Target, a DUF2513 domain-containing protein from Alphaproteobacteria: MADPENIARFKDMAGRLLGALYATHPESQFADASLIFGDDEPSGADQNLFDDTVGYLVENGYLTAIPPQDIRLNDRSFDVLQKPNPITPQESIGSSLATWAADTTSEIGRGVAAQAAGAALSLLYSVIKSGS

Starting nanobody, numbered sequentially rather than by an antibody scheme: QVQLVESGGGLVQAGGSLRLSCTASGRTSDIFFMAWFRQAPGKEREFLATVWWRTGLTYYMDSVKGRFTISRDKGKNTVYLQMDSLKPEDTAVYYCTAGLRGEGRPYYWGQGTQVTVSS

The target's site has a helical side, including Gln47, Asn48, Asp51, Asp52, Val54, Val58 and Glu59, and a side made of loops and strands, including Phe30 to Asp32 and Ala65 to Ile71. The nanobody meets it with all three CDRs and some framework. Every structure and effect on binding here is computed, not measured. Each mutant is built from, and compared with, the best design so far.

Problem: What does G104S/R105M do in CDR3?

Solution: Predicted binding is weaker. Before the change, the binder's Gly104 grazes target Phe30, while its Arg105 rests on that ring and forms a salt bridge with target Asp70. Methionine cannot make that bridge, but the mutant has no reliable modelled pose and either substitution could be responsible.

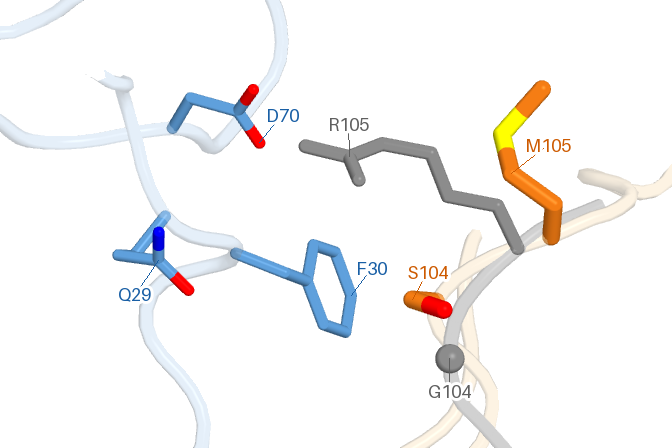
G104S/R105M near target Gln29, Phe30 and Asp70, with old side chains gray, new ones orange and target residues blue. These views use one predicted model apiece and draw its polar contacts as dashes; some don't hold up in repeat predictions, and the text doesn't count them.

Problem: How does F33R/G102L fare?

Solution: It is predicted to bind far more weakly, and its position on the target is uncertain. The binder's Phe33 lies against target Phe30 and Gln69, and its Gly102 backbone hydrogen-bonds to target Asp32. A charge replacing the ring may be costly, though the leucine's part is unknown.

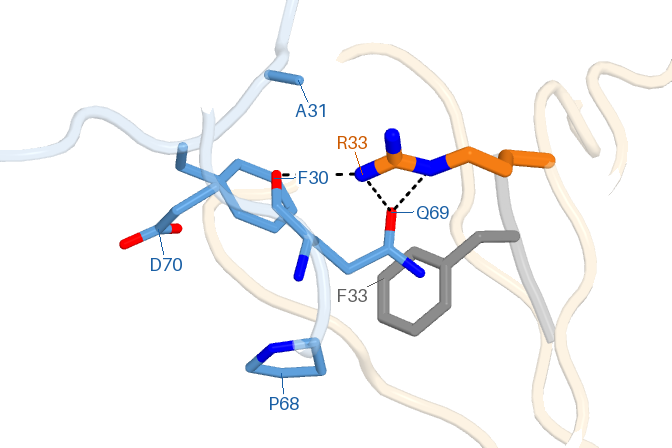
F33R beside target Phe30, Pro68 and Gln69.

Problem: What comes of Y59V/G104T?

Solution: Predicted binding is about the same, so neither is kept. The binder's Tyr59 covers target Val58 and Ala65, whereas valine only brushes Ala65 and Pro67. The new Thr104 settles on target Phe30 as the binder's Arg105 leaves it, and the binder's Arg54 adds a salt bridge to target Asp51. Gains and losses may cancel.

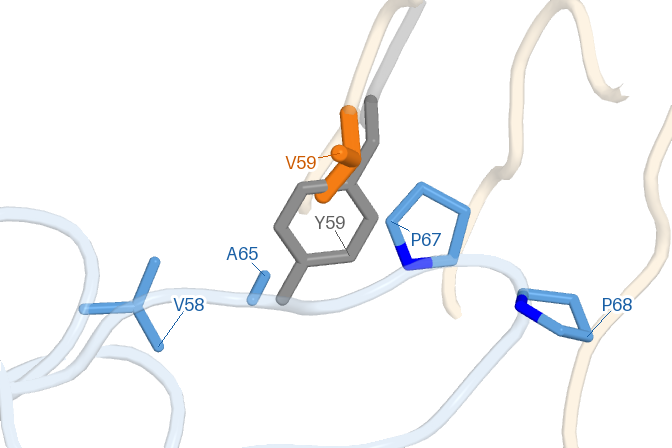
Y59V with target Val58, Ala65 and Pro67.

Problem: What happens with F33M alone?

Solution: Predicted binding weakens. Methionine keeps target Gln69 and reaches Pro68 but gives up Phe30, and the binder's neighboring Phe32 loses target Asp32. A flexible chain seems a poor stand-in for a flat ring beside the target's own phenylalanine.

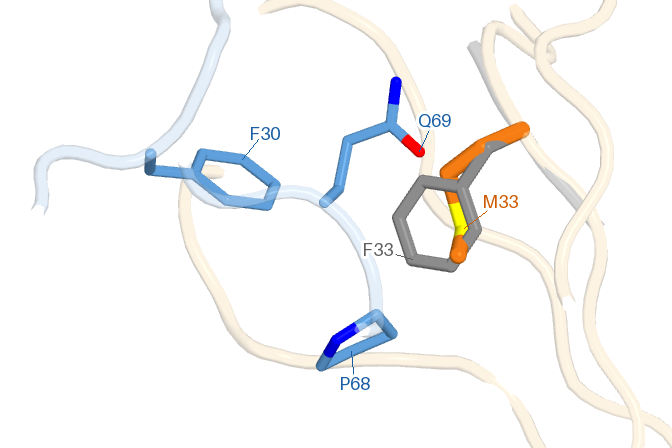
F33M among target Phe30, Pro68 and Gln69.

Problem: What is the effect of W52I in CDR2?

Solution: The mutant has much weaker predicted binding and cannot be placed with confidence. The binder's Trp52 touches target Val54 and Gln69, spanning the two sides of the site. Isoleucine is also hydrophobic, but probably lacks the breadth for this.

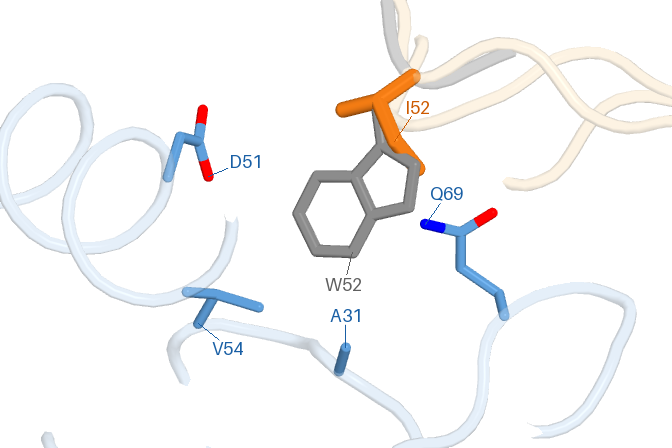
W52I laid onto the earlier design's pose, near target Asp51, Val54 and Gln69.

Problem: How does R54H affect binding?

Solution: Predicted binding is stronger, and this becomes the best design so far. The binder's Arg54 lies along target Asn48, Asp51 and Asp52, hydrogen-bonding to Asn48 and forming a salt bridge with Asp52. Histidine still rests on Asn48 and Asp51 and makes a hydrogen bond to Asp52 instead. Meanwhile the binder's Trp52 gains target Val58, Ala65 and a hydrogen bond to the Pro68 backbone. The compact ring may let CDR2 seat better, outweighing the lost charge pair.

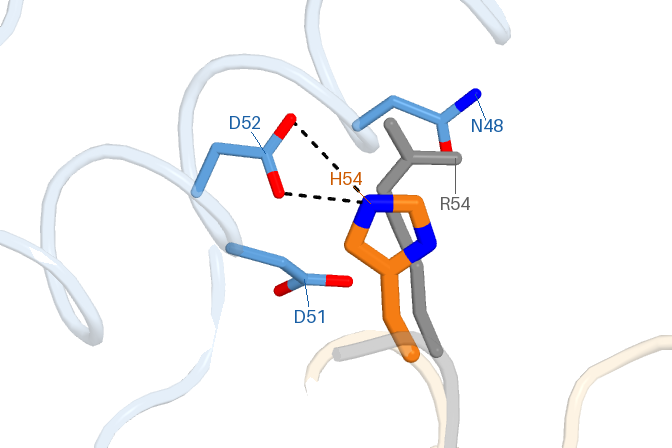
R54H against target Asn48, Asp51 and Asp52.

Problem: With His54 in the binder, what does W52Y do?

Solution: Predicted binding is far weaker, with no dependable pose. The binder's Trp52 now contacts target Val54, Val58, Ala65, Gln69 and Ile71, and hydrogen-bonds to Gln69 and the Pro68 backbone. Since neither isoleucine nor tyrosine serves, the indole's size, shape and ring NH probably matter together.

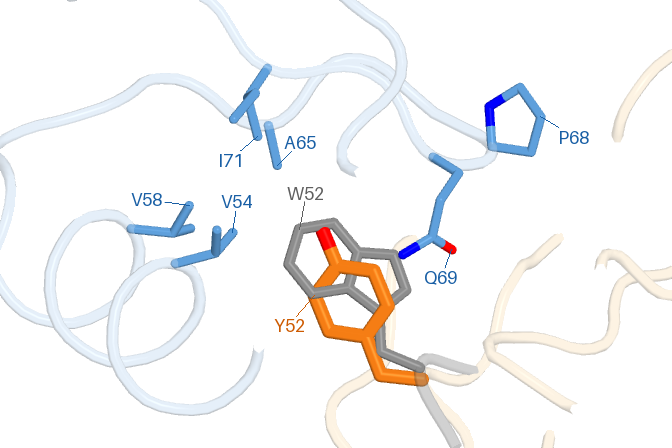
W52Y laid onto the earlier design's pose, among target Val54, Val58, Ala65, Pro68, Gln69 and Ile71.

Problem: Where does Y59N/G104K lead?

Solution: It leads to weaker predicted binding. The binder's Tyr59 covers target Val58, Ala65 and Pro67. Asparagine keeps Pro67 and hydrogen-bonds to the Ala65 backbone, while the binder's Leu57 picks up target Val58. Its Lys104 finds no lasting partner. A polar group may suit this nonpolar patch poorly, but the lysine could also contribute.

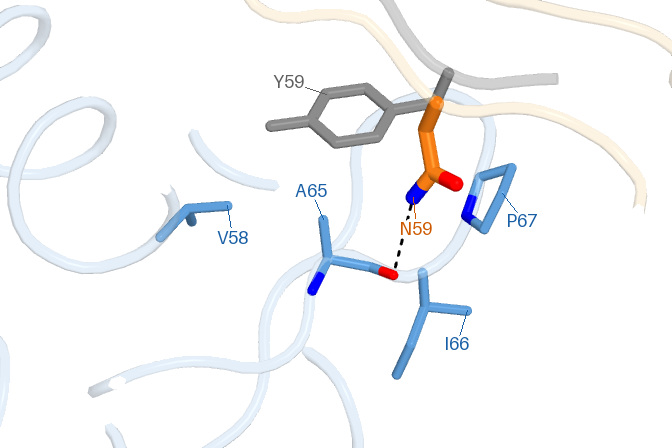
Y59N beside target Val58, Ala65 and Pro67.

Problem: What follows from F32Q/Y59L?

Solution: Predicted binding is much stronger, and both are carried forward. Like the phenylalanine it replaces, the binder's Gln32 touches target Phe30 and Gln69. It loses Asp32 but adds hydrogen bonds to Asp51 and the Ala31 backbone. The binder's Leu59 keeps only target Pro67, its Trp52 loses the hydrogen bond to target Gln69, and its Leu57 leaves target Gly55. The new polar bonds may explain the gain, though neither substitution is tried alone.

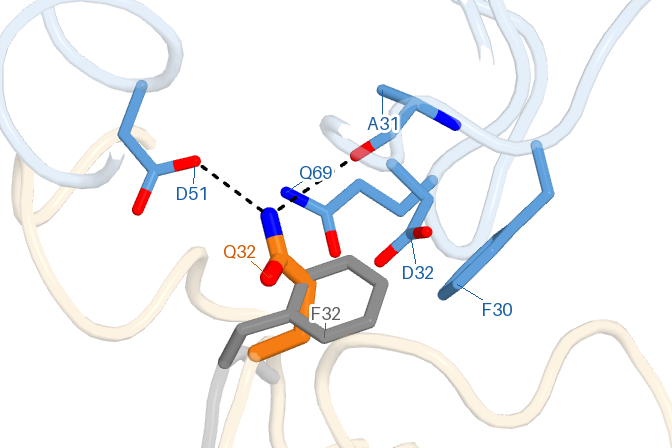
F32Q with target Phe30, Ala31, Asp32, Asp51 and Gln69.

Problem: What does T50F/T55N do in CDR2?

Solution: Predicted binding drops sharply. The binder's Thr50 hydrogen-bonds to the backbone of target Pro68, whereas phenylalanine can only lean on Pro68 and Gln69. At binder position 55, asparagine turns a glancing contact into hydrogen bonds with target Asp52 and the Asp51 backbone. But the binder's Gln32 and Phe33 both leave target Phe30, and Gln32 swaps packing on target Gln69 for a hydrogen bond. The added bulk may be displacing CDR1.

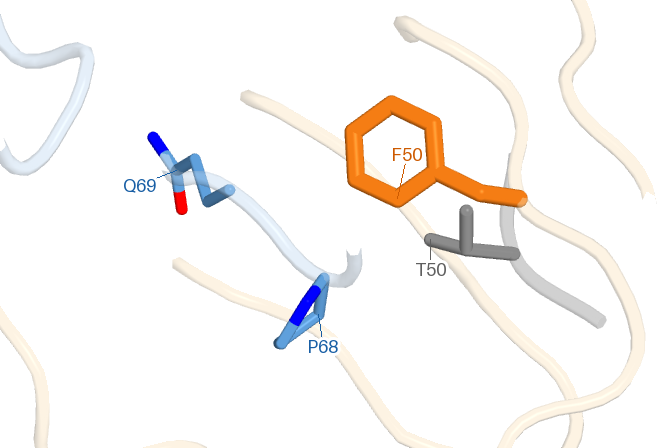
T50F next to target Pro68 and Gln69.

Problem: How does CDR3 respond to R101S/G104L?

Solution: Predicted binding is much weaker, and no trustworthy pose emerges. The binder's Arg101 lies on target Gln47, hydrogen-bonds to Asn48 and forms a salt bridge with Asp51. Serine has neither the reach nor the charge, a plausible cause, although leucine replacing the binder's Gly104 near target Phe30 may add to it.

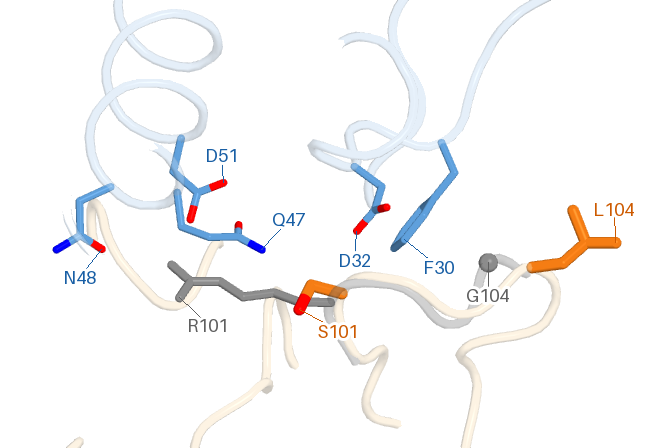
R101S/G104L laid onto the earlier design's pose, near target Phe30, Gln47, Asn48 and Asp51.

Problem: What results from Q32L/L57I?

Solution: Predicted binding strengthens, making this the best design so far. The binder's Leu32 gives up glutamine's hydrogen bonds but fits against target Phe30, Asp32 and Gln69. Its Ile57 trades target Val58 for Gly55 and keeps Glu59. The binder's Trp52 also regains its hydrogen bond to target Gln69, and its Leu59 reaches target Ala65. Overall fit appears to count for more than glutamine's bonds, though the credit cannot be divided.

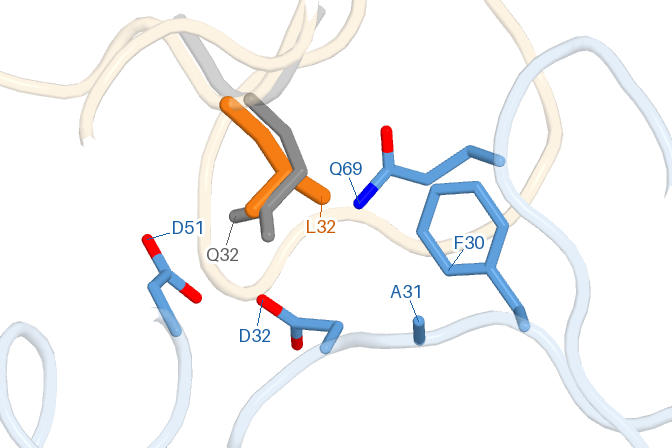
Q32L with target Phe30, Ala31, Asp32, Asp51 and Gln69.

Problem: How does L32V/H54N compare?

Solution: Its predicted binding is far weaker. The binder's Val32 keeps target Phe30 and Gln69 but loses Asp32. Its Asn54 hydrogen-bonds to target Asp51 while dropping Asn48 and Asp52. The binder's Arg101 shifts to target Asp32, abandoning Gln47, Asn48 and the Asp51 salt bridge. That indirect loss may be the main cost.

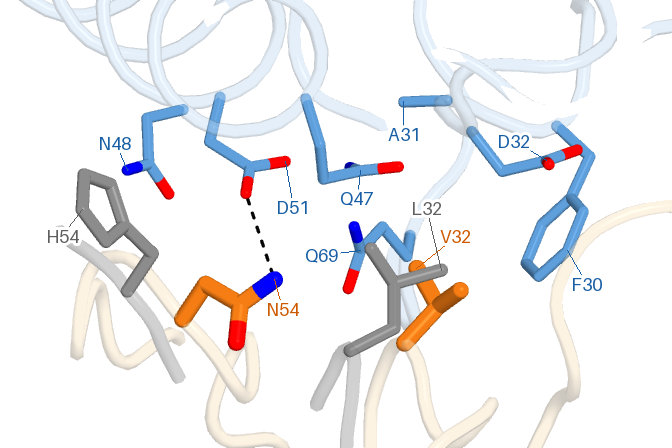
L32V/H54N near target Phe30, Asp32, Asn48, Asp51 and Gln69.

Problem: What does I57E do on its own?

Solution: It greatly weakens predicted binding. The binder's Ile57 rests on target Gly55 and Glu59. Glutamate still touches Gly55 but puts a negative charge close to Glu59, so repulsion is the likely cause.

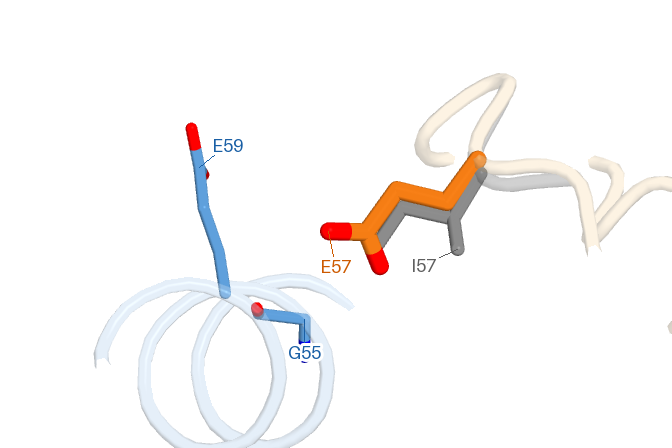
I57E beside target Gly55 and Glu59.

Problem: What is the effect of R105F/Y107W?

Solution: Predicted binding is essentially unchanged, and the pair is not kept. The binder's Trp107 covers target Phe30 and Pro68 as tyrosine does. Its Phe105 makes no steady contact, losing arginine's hold on target Phe30 and Asp70. That salt bridge seems dispensable, at least alongside the tryptophan.

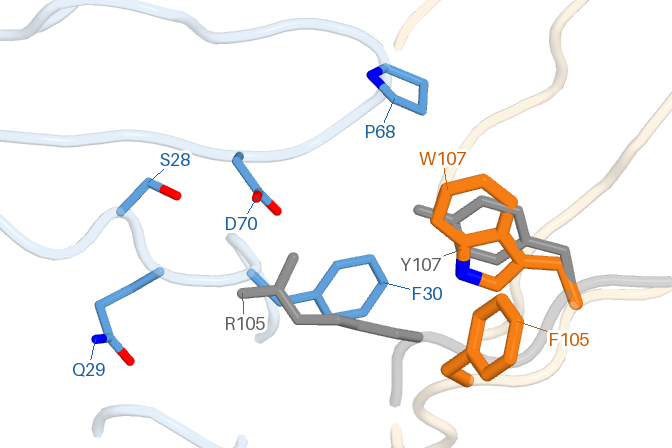
R105F/Y107W near target Phe30, Pro68 and Asp70.

Problem: How does F33L/L59Y turn out?

Solution: Predicted binding is much weaker, and the pose is uncertain. The binder's Phe33 contacts target Phe30, Pro68 and Gln69, while its Leu59 sits on target Ala65 and Pro67. Earlier designs accommodate tyrosine at 59, so suspicion falls on losing the ring at 33, though both may matter.

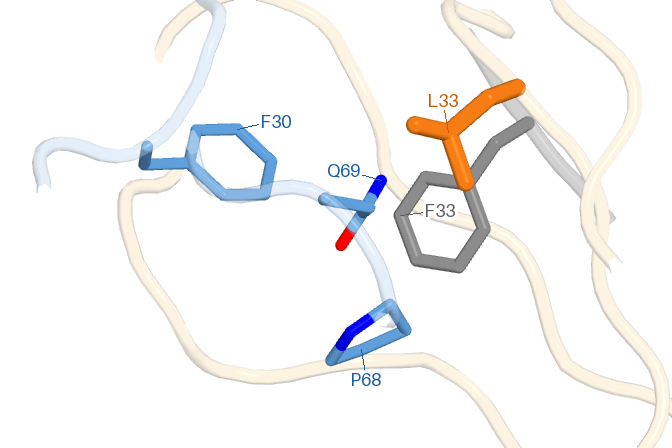
F33L among target Phe30, Pro68 and Gln69.

Problem: What does L32I/F33A do in CDR1?

Solution: Predicted binding falls steeply, again without a convincing pose. Isoleucine changes the branching of the binder residue facing target Phe30, Asp32 and Gln69, and alanine removes the ring next door. The result fits the other replacements of the binder's Phe33, but does not isolate that one.

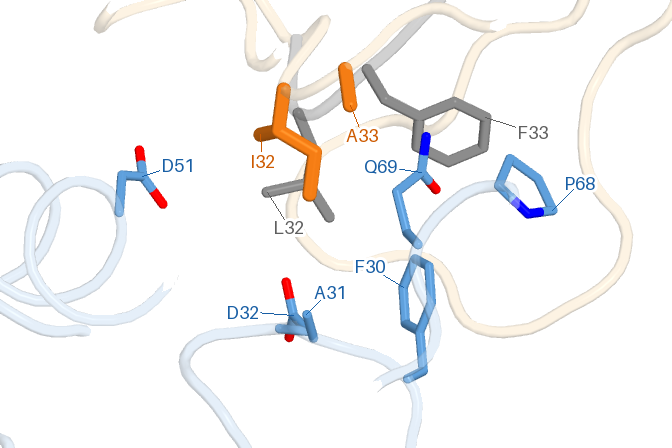
L32I/F33A near target Phe30, Asp32, Pro68 and Gln69.

Problem: What comes of G102R/Y107L?

Solution: Predicted binding stays about level, so neither is adopted. The binder's Arg102 retains glycine's backbone hydrogen bond to target Asp32, and reaches out to Glu41 and the backbones of Asp39 and Asp40. Its Leu107 loses tyrosine's contacts with target Phe30 and Pro68, and its Arg101 no longer bonds to target Asn48. The changes may offset each other.

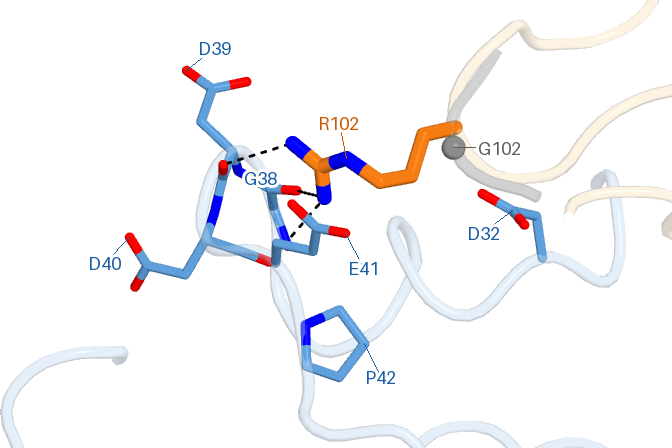
G102R with target Asp32, Asp39, Asp40 and Glu41.

The best design overall is F32L/R54H/L57I/Y59L, with a confidently modelled interface and much stronger predicted binding than the starting nanobody.

Final sequence: QVQLVESGGGLVQAGGSLRLSCTASGRTSDILFMAWFRQAPGKEREFLATVWWHTGITLYMDSVKGRFTISRDKGKNTVYLQMDSLKPEDTAVYYCTAGLRGEGRPYYWGQGTQVTVSS

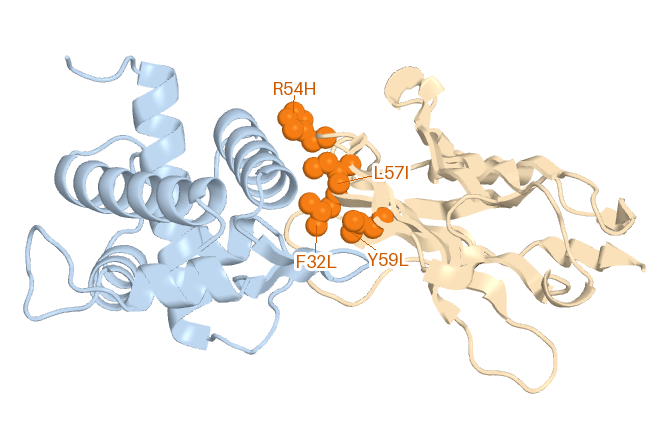
The final complex, with the target pale blue, the binder pale orange and side chains that differ from the start as orange spheres.

The predictions favor a binder with an aromatic core: Trp52 spanning target Val54, Val58, Ala65 and Gln69, and Phe33 against target Phe30, Pro68 and Gln69. Around it, they favor leucine at binder position 32, a small hydrogen-bonding Thr50 at the target's Pro68 backbone, and aliphatic side chains at 57 and 59, although the evidence for these comes mostly from paired substitutions. Facing target Asn48, Asp51 and Asp52, they favor the binder's compact His54 together with its long, positive Arg101. Binder positions 102, 105 and 107 appear more forgiving.

The changes to avoid, by these predictions, are replacing the binder's Trp52 or Phe33, placing a negative charge beside target Glu59, and probably adding bulk at binder position 50 or pulling its Arg101 away from target Asp51.